The surface covered by the binder was a mixed one, formed by helical faces, the edge of a strand and the loops between them. It belonged to a bacterial 4a-hydroxytetrahydrobiopterin dehydratase, an enzyme that helps to regenerate the cofactor tetrahydrobiopterin. The binder was a nanobody, a single antibody domain that meets its target mainly through three loops, CDR1, CDR2 and CDR3. Every structure and every binding outcome described here was computed by a predictive model; none was measured.

Target sequence: MKLTTEQIDQHLATLANGWKLNGHGHLYKEFTFDNFLDPLAFANKVAPIAEEMQHHPDLTISWGKFSVEIWTHDQNGITEKDFKLANQIEAI

Starting nanobody sequence: QVQLQESGGGLVQAGGSLRLSCAASGTGNLGYSMGWYRQAPGKEREFVAAIGRAGGYSYADSVKGRFTISRDNAKNTVYLQMNSLKPEDTAVYYCAVRAFSLLDFTGVTYWGQGTQVTVSS

The two are predicted to dock like this:
Amino acid sequence: MKLTTEQIDQHLATLANGWKLNGHGHLYKEFTFDNFLDPLAFANKVAPIAEEMQHHPDLTISWGKFSVEIWTHDQNGITEKDFKLANQIEAI
Amino acid sequence: QVQLQESGGGLVQAGGSLRLSCAASGTGNLGYSMGWYRQAPGKEREFVAAIGRAGGYSYADSVKGRFTISRDNAKNTVYLQMNSLKPEDTAVYYCAVRAFSLLDFTGVTYWGQGTQVTVSS
């Protein structure tokens, strides 16, 4: 079920740690690293979580950066599933 | 019981530097993130920086390039190096620890008592 703006704001406040909606209204966070290999390794830790949930984010890896963009495609918006994935990523 | 001990706040002139630290105890070895938030008078508490157990860190846009977060996992301590301080950085800075059990959807956030940072022009 697609969340309302108020529900999203509540979840963002609880999730915290710099998660936000990007310009497309998708759940987004950028993680900074000091090399290329560590963000790649981080992405490889995200992958099995996303696969088990059958909920796949867009991941971008570059030198010193891993970013993740999460939304629910068939709802064209944000759902509880997006926040569940974000919380599991924070647990890495 | 989780305990957070903050230090390093104070008064500094614009352009100066301060280093905050926060030691956490009572969280065990569960994977969690540590970070800093700040609250200026009359404003809501806002995110400043966080660092995860795997080393990834993030910053609010307003401090990117000026502040550096780091952690010492052996001491369960997080640091915030604040350079090029501006008067708008004036706030109470709170250490925050998010503790996760296993695959908990909603973690618990623990807060420090806060340390005042005042940047004079």
């Amino acid at each position: 079920m697609k969340l309302t703006t108020e529900q999203i704001d509540q979840h963002l406040a609880t999730l915290a740690n710099g998660w936000k909606l990007n310009g497309h209204g998708h759940l987004y966070k950028e993680f900074t690293f000091d090399n290329f290999l560590d963000p790649l390794a981080f992405a490889n830790k995200v992958a099995p979580i996303a696969e088990e949930m059958q909920h796949h984010p867009d991941l971008t890896i570059s030198w010193g950066k891993f970013s993740v963009e999460i939304w629910t495609h068939d709802q064209n918006g944000i759902t509880e599933k997006d926040f569940k994935l974000a919380n599991q990523i924070e647990a890495i | 019981q989780v305990q957070l001990q903050e230090s390093g706040g104070g008064l500094v002139q614009a352009g100066g530097s301060l280093r905050l630290s926060c030691a956490a105890s009572g969280t065990g070895n569960l994977g969690y993130s540590m970070g800093w938030y700040r609250q200026a008078p009359g404003k809501e508490r806002e995110f400043v920086a966080a660092i995860g157990r795997a080393g990834g860190y993030s910053y609010a846009d307003s401090v990117k390039g000026r502040f550096t977060i780091s952690r010492d996992n052996a001491k369960n301590t997080v640091y915030l190096q604040m350079n090029s301080l501006k008067p708008e950085d004036t706030a109470v800075y709170y250490c925050a620890v998010r503790a996760f059990s296993l695959l908990d959807f909603t973690g618990v956030t623990y807060w420090g008592q806060g340390t005042q940072v005042t940047v004079s022009s």

Residues were numbered sequentially along each chain, not by an antibody scheme. On the target, the strand residues Lys29, Glu30, Phe31 and Thr32 ran into a loop holding Phe33 and the acidic Asp34. Beside them lay the helical residues Phe42 and Lys45. A second region combined Thr14, Leu15, Ala16 and Asn17 with a helix carrying Phe83, Lys84, Asn87, Glu90 and Ala91. The site therefore offered aromatic surface, charges of both signs and several polar groups.

In the starting nanobody, Tyr57 of CDR2 paired backbone to backbone with target Thr32, while its side chain lay against Thr32, Phe33 and Asp34 and hydrogen-bonded to Asp34. Ser33 of CDR1 and the framework residue Tyr37 hydrogen-bonded to Asn17, Tyr37 through the target's backbone. In CDR3, Arg98 reached the backbone of Thr14 and Leu15 as well as Asn87, Phe100 covered Glu90 and Ala91, and Phe105 lay on Lys84 while its backbone bonded to Asn87. This nanobody was the first reference.

The first design combined Arg53→Leu + Gly55→Ser + Tyr57→Leu + Phe100→Leu. In the reference, Arg53 made slight contact with target Ile92, and Gly55 with Thr32 and Phe33; Tyr57 and Phe100 held the larger contacts described above. The design was predicted to impair binding, and the reference stayed as it was. The model gave no dependable placement for the new side chains. Leu57 has no polar group with which to replace tyrosine's hydrogen bond to Asp34, which may have contributed.

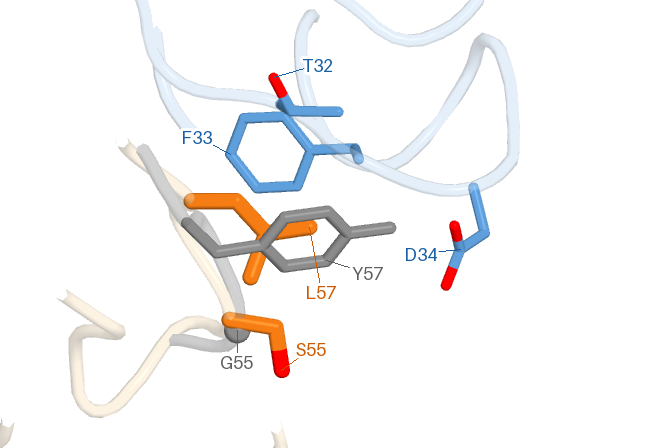
Tyr57→Leu and Gly55→Ser, laid onto the earlier design's pose, near target Thr32, Phe33 and Asp34, with old side chains gray, new ones orange and target residues blue. In every panel, a dashed line is a polar contact in that particular model; the text counts only contacts that most of the models share.

The next design carried Ala50→Gly + Tyr57→Thr, both in CDR2. Ala50 had rested against target Asn17, and Tyr57 had bridged Thr32, Phe33 and Asp34. This pair was expected to give a weaker binder, so neither edit was kept. No reliable new contacts could be read from the model. Both replacements are smaller than the residues they displaced, and lost contact surface is a plausible reason.

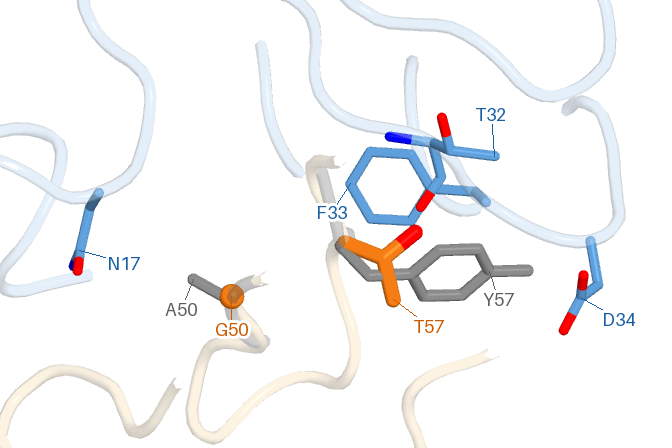
Tyr57→Thr and Ala50→Gly, laid onto the earlier design's pose, near target Asn17, Thr32, Phe33 and Asp34.

Gly31→Pro + Tyr57→Ile + Arg98→Met + Phe100→Tyr followed. Gly31 in CDR1 had only grazed target Ala91. Arg98 had hydrogen-bonded to the backbone of Thr14 and Leu15 and to Asn87, and Phe100 had covered Glu90 and Ala91. Binding was predicted to be impaired, and the reference was retained. The variant's pose was too uncertain to assign contacts. Methionine cannot reproduce arginine's charged hydrogen bonding, a likely cost here, although the four edits cannot be separated.

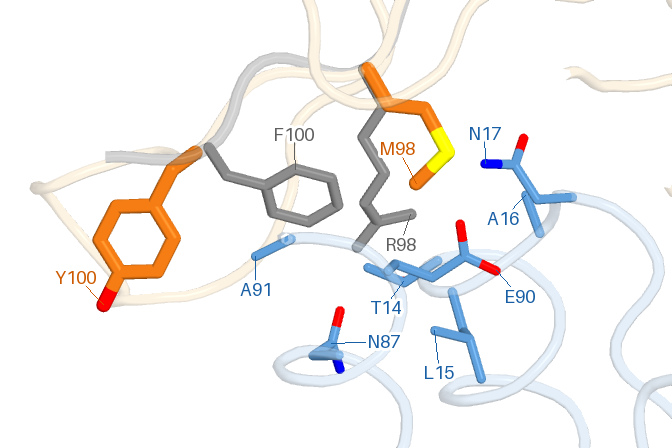
Phe100→Tyr and Arg98→Met, laid onto the earlier design's pose, near target Thr14, Leu15, Ala16, Asn17, Asn87, Glu90 and Ala91.

A further design changed Ser58→Val + Leu102→Ser + Asp104→Phe + Phe105→Arg. Ser58 had lightly touched target Asn17, Lys29 and Glu30, while Leu102 and Asp104 had no lasting contact. Phe105 had lain on Lys84 and bonded to Asn87 through its backbone. The combination was expected to be a weaker binder than the reference, which remained in place. Its new contacts were not resolved with confidence. Arg105 would bring a positive charge towards the like-charged Lys84, a probable disadvantage.

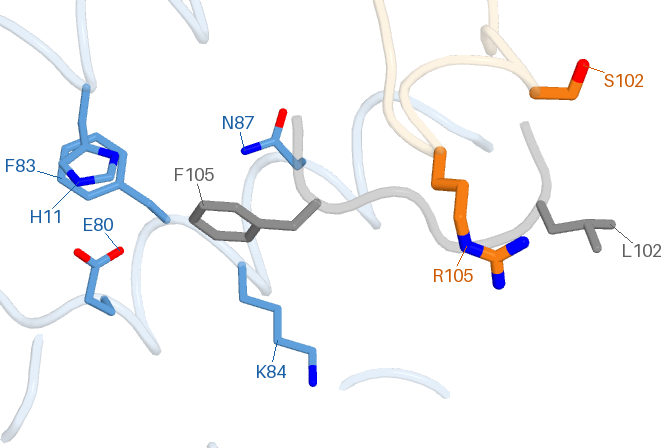
Phe105→Arg and Leu102→Ser, laid onto the earlier design's pose, near target His11, Glu80, Phe83, Lys84 and Asn87.

Gly55→Arg + Tyr57→Phe came next. Gly55 had made slight contact with target Thr32 and Phe33, and Tyr57 had joined its ring contacts to a hydrogen bond with Asp34. The model ranked this design below the reference, predicting impaired binding, and both edits were dropped. It offered no trustworthy contacts for either new residue. Phenylalanine keeps the aromatic ring but lacks the hydroxyl, so the missing bond to Asp34 may have mattered.

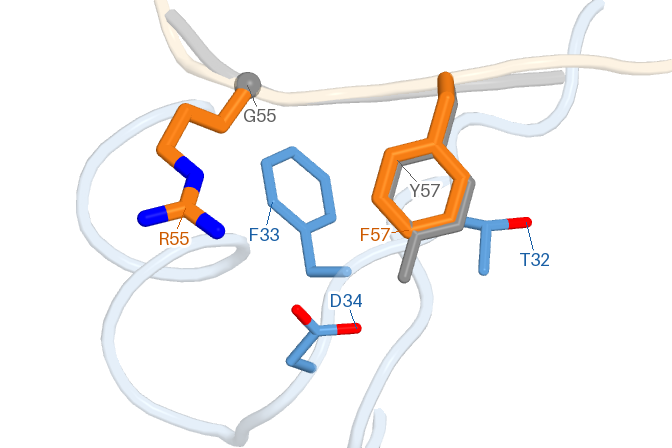
Tyr57→Phe and Gly55→Arg near target Thr32, Phe33 and Asp34.

In the design with Tyr57→Arg + Phe105→Leu, the edits fell in CDR2 and CDR3. Tyr57 had bonded to target Thr32 and Asp34, and Phe105 had covered Lys84 while holding Asn87 through its backbone. The design was predicted to improve binding by a large margin, and both edits were carried forward in a new reference. Arg57 preserved the backbone pairing with Thr32 and formed a salt bridge with Asp34, whereas Leu105 made only slight contact with Asn87 and Gln88. The opposite charges of Arg57 and Asp34 probably favored the change, but the design did not isolate that effect.

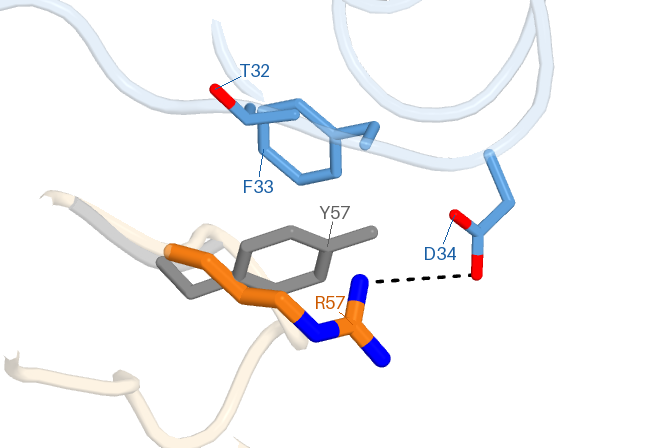
Tyr57→Arg near target Thr32, Phe33 and Asp34.

The new reference was then altered by Ser33→Asn + Ala54→Arg + Arg57→Phe + Thr106→Lys. Ser33 had hydrogen-bonded to target Asn17, Ala54 had rested on Phe42, and Arg57 had held its salt bridge with Asp34; Thr106 had no lasting contact. This was expected to be a far weaker binder, and the reference did not change. The model did not settle on a reliable arrangement. Phe57 carries no charge to pair with Asp34, one likely contributor among four edits.

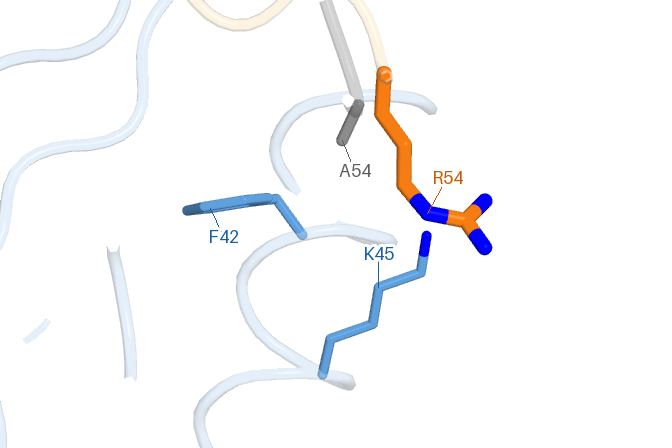
Ala54→Arg, laid onto the earlier design's pose, near target Phe42 and Lys45.

Ser33→Thr + Gly56→Ala made up the following design. Ser33 had bonded to target Asn17, and Gly56 had made light contact with Phe31, Thr32 and Phe33. Binding was predicted to be impaired, leaving the reference intact. Ala56 gained contact with Phe31, Phe33 and Phe42, but Thr33 now hydrogen-bonded to the backbone of Glu90 instead of Asn17. Binder Tyr32 also lost Ala91, and Ala54 lost Phe42. The lost contacts may have outweighed the added apolar surface at position 56.

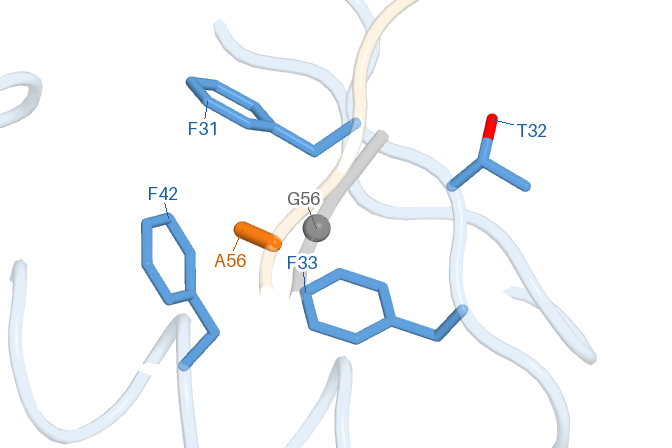
Gly56→Ala near target Phe31, Thr32, Phe33 and Phe42.

Four edits, Gly31→Arg + Phe100→Tyr + Leu105→Met + Gly107→Pro, were introduced together. In the reference, Gly31 and Gly107 had no lasting contact, Phe100 lay against target Asn87 and Ala91, and Leu105 lightly touched Asn87 and Gln88. The set was predicted to improve binding, and all four edits entered the reference. Arg31 covered Ala91 and hydrogen-bonded to its backbone. Tyr100 bonded to Asn17 and lay against Glu90 and Ala91, Met105 covered Phe83 and Lys84, and Pro107 met Thr14, as did the unchanged Thr106. Tyr32 lost its contact with Ala91. Tyrosine's added polar group offers one plausible reason for the gain, though no edit can be credited alone.

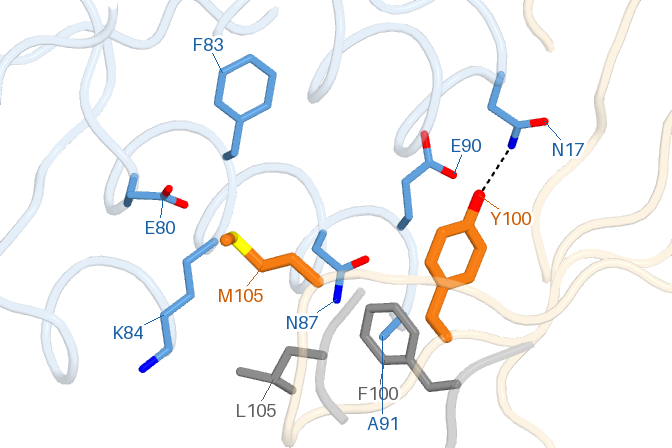
Phe100→Tyr and Leu105→Met near target Asn17, Glu80, Phe83, Lys84, Asn87, Glu90 and Ala91.

Ser58→Asn + Leu102→Glu was the next combination. Ser58 had lightly touched target Asn17, Lys29 and Glu30, and Leu102 had done the same with Gln88 and Ala91. The design was expected to bind more weakly than the reference, which was kept. Asn58 did gain contact with Lys29 and a hydrogen bond to the backbone of Glu30. Glu102, however, had no lasting contact, Tyr100 lost its bond to Asn17, and Met105 no longer met Phe83. Replacing an apolar side chain with a charged one at position 102 may have been unfavorable.

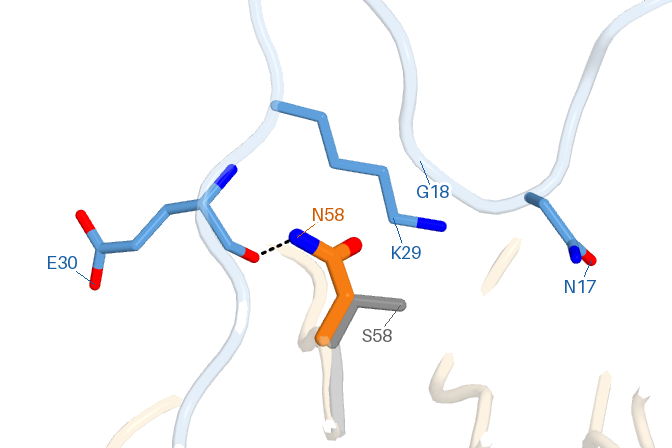
Ser58→Asn near target Asn17, Gly18, Lys29 and Glu30.

Arg57→Asp + Tyr100→Ser then altered two established contact points: the salt bridge with target Asp34, and the tyrosine that bonded to Asn17 and covered Glu90 and Ala91. A weaker binder was predicted, and the reference held. Asp57 kept only the backbone pairing with Thr32, and Ser100 made slight contact with Asn87 and Ala91. Met105 lost Phe83 and Lys84, and Arg98 lost the backbone of Thr14. New contacts from Ala54 to Ile92 and from Arg98 to Leu15 and Asn17 did not prevent the decline. Asp57 and Asp34 carry like charges, so repulsion is a likely part of the cause.

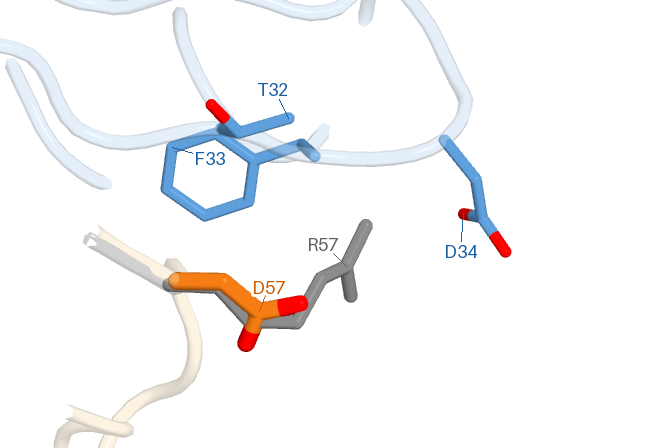
Arg57→Asp near target Thr32, Phe33 and Asp34.

Gly56→Ala + Met105→Leu followed. Gly56 had made light contact with target Phe31, Thr32 and Phe33, while Met105 had covered Phe83 and Lys84. This pair was predicted to improve binding and became part of the reference. Ala56 met Phe31, Phe33 and Phe42; Leu105 covered Lys84 and bonded to Asn87 through its backbone. Elsewhere, Arg53 bonded to the backbone of Ala91, Ser58 bonded to Lys29, and Lys64 formed a salt bridge with Glu30. Small apolar contact at position 56 probably suited the surrounding phenylalanines, but the contribution of each edit remained unresolved.

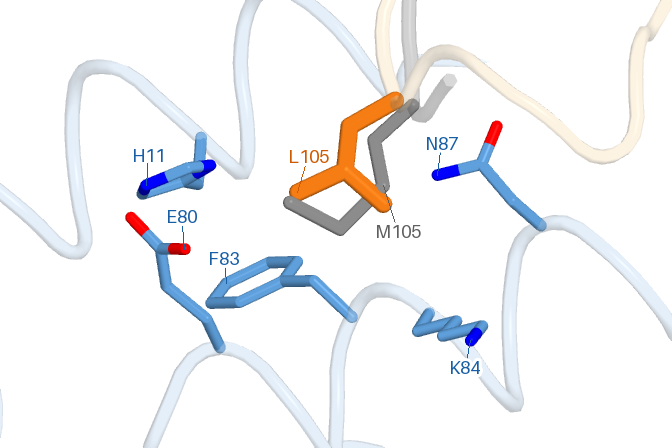
Met105→Leu near target His11, Glu80, Phe83, Lys84 and Asn87.

With that reference in place, Arg31→Tyr + Tyr100→Trp was examined. Arg31 had rested on target Ala91, and Tyr100 had hydrogen-bonded to Asn17 while covering Glu90 and Ala91. The design was expected to be a far weaker binder, and neither edit was retained. Tyr31 had no lasting contact. Trp100 lay against Asn87 and Ala91 but lost the bond to Asn17, and Ala54, Arg57 and Leu102 lost contacts with Phe42, Thr32 and Gln88 respectively. Tyr32 gained Glu90. The larger aromatic surface at position 100 apparently did not compensate for these losses.

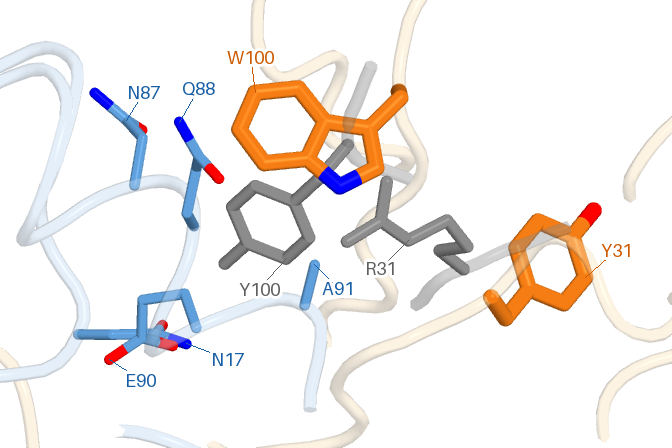
Tyr100→Trp and Arg31→Tyr near target Asn17, Asn87, Gln88, Glu90 and Ala91.

The design Asn29→Gly + Ala56→Gly + Arg57→Thr + Leu105→Ile changed one residue without lasting contact, Asn29, and three at the interface. Ala56 had met target Phe31, Phe33 and Phe42, Arg57 had paired with Asp34, and Leu105 had covered Lys84 with a backbone bond to Asn87. Binding was predicted to be severely impaired, so the reference persisted. Gly29 still had no lasting contact, and Gly56 made only light contact with Thr32 and Phe33. Thr57 bonded to Thr32 but not Asp34, while Ile105 kept Lys84 and lost Asn87. Arg31 and Leu102 also lost Ala91 and Gln88. The uncharged Thr57 could not replace the salt bridge, a probable cost.

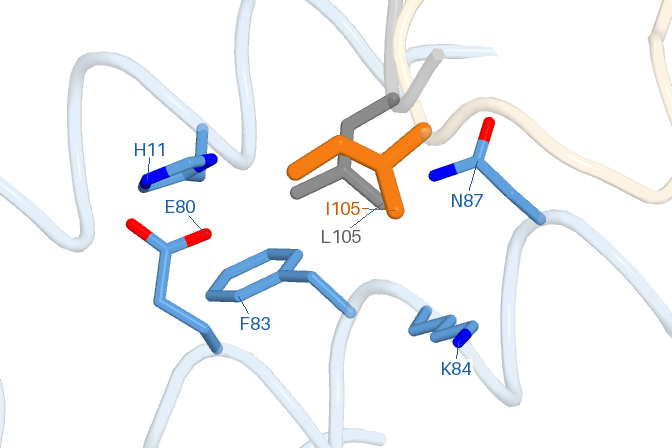
Leu105→Ile near target His11, Glu80, Phe83, Lys84 and Asn87.

Gly55→Val + Arg57→Tyr acted on neighboring CDR2 positions. Gly55 had lightly touched target Thr32 and Phe33, and Arg57 had combined backbone pairing to Thr32 with the salt bridge to Asp34. The model predicted a far weaker binder, and the reference was preserved. Val55 made the same slight contacts as glycine. Tyr57 retained the Thr32 pairing, covered Thr32 and Asp34, and hydrogen-bonded to Asp34. Contacts from Arg31 and Arg53 to Ala91, and from Ala56 to Phe42, disappeared. An uncharged hydrogen bond may have been a poorer match for Asp34 than the salt bridge.

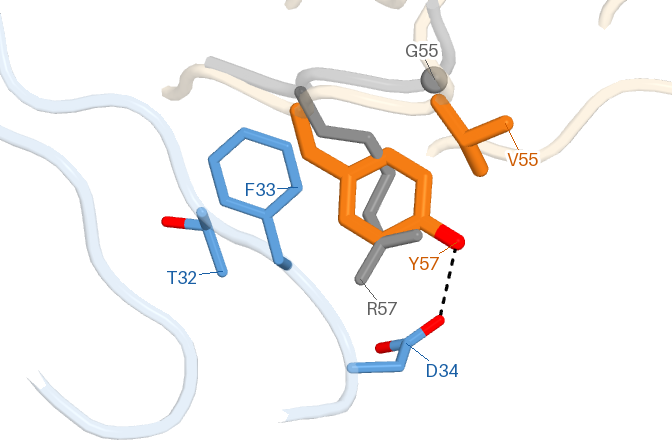
Arg57→Tyr and Gly55→Val near target Thr32, Phe33 and Asp34.

Tyr100→His + Leu105→Arg placed both edits in CDR3. Tyr100 had bonded to target Asn17 and covered Glu90 and Ala91; Leu105 had lain on Lys84 and bonded to Asn87. The pair was predicted to impair binding greatly, and the reference was not replaced. His100 still covered Glu90 and Ala91 but lost Asn17, and Arg105 had no lasting contact. Leu102 and Thr106 lost Gln88 and Thr14. Repulsion between Arg105 and Lys84 is a reasonable inference for part of the loss.

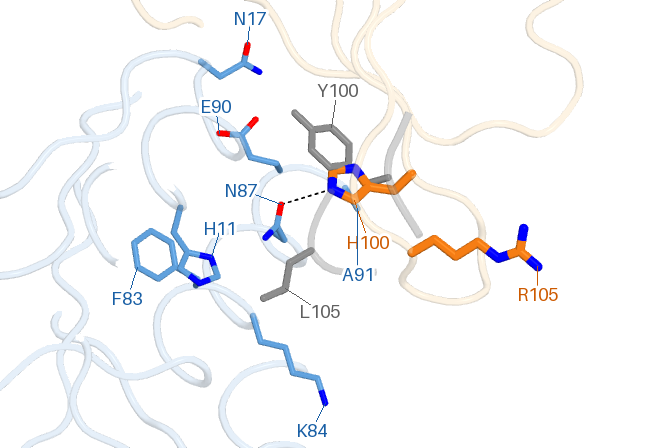
Tyr100→His and Leu105→Arg near target His11, Asn17, Phe83, Lys84, Asn87, Glu90 and Ala91.

The overall best was therefore the design that had gained Ala56 and Leu105. Relative to the starting nanobody, it carried Gly31→Arg + Gly56→Ala + Tyr57→Arg + Phe100→Tyr + Phe105→Leu + Gly107→Pro, and it was expected to be a far stronger binder.

Final nanobody sequence: QVQLQESGGGLVQAGGSLRLSCAASGTGNLRYSMGWYRQAPGKEREFVAAIGRAGARSYADSVKGRFTISRDNAKNTVYLQMNSLKPEDTAVYYCAVRAYSLLDLTPVTYWGQGTQVTVSS

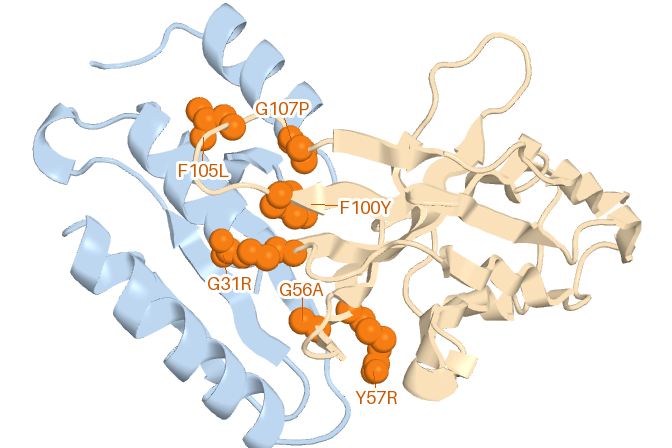
The whole final complex, with the target pale blue, the binder pale orange and the side chains that differ from the start shown as orange spheres.

Taken together, the predictions favored a binder with a positive charge opposite target Asp34. Arginine at binder position 57 filled that role while its backbone paired with Thr32; tyrosine, phenylalanine, threonine, aspartate, leucine and isoleucine all appeared there in lower-ranked designs, though always with other edits. Tyrosine was favored at position 100, where it joined a hydrogen bond to Asn17 with contact to Glu90 and Ala91. Its one unfavorable appearance came alongside three other changes. At position 105, leucine was the best-supported choice beside Lys84 and Asn87. Methionine was also compatible with a gain, isoleucine remained uncertain, and arginine is best avoided near Lys84.

Small apolar residues were favored at positions 54 and 56, near Phe42 and its aromatic neighbors, although Ala56 helped only in one of its two combinations. Arg31 suited the area around Ala91, Ser33 the bond to Asn17, and Arg98 the backbone of Thr14 and Leu15. The support for these three is weaker, because their replacements were never examined alone. Tyr37, Asp61 and Lys64 were never varied, but their contacts with Asn17, Lys20 and Glu30 in the final model favor keeping them.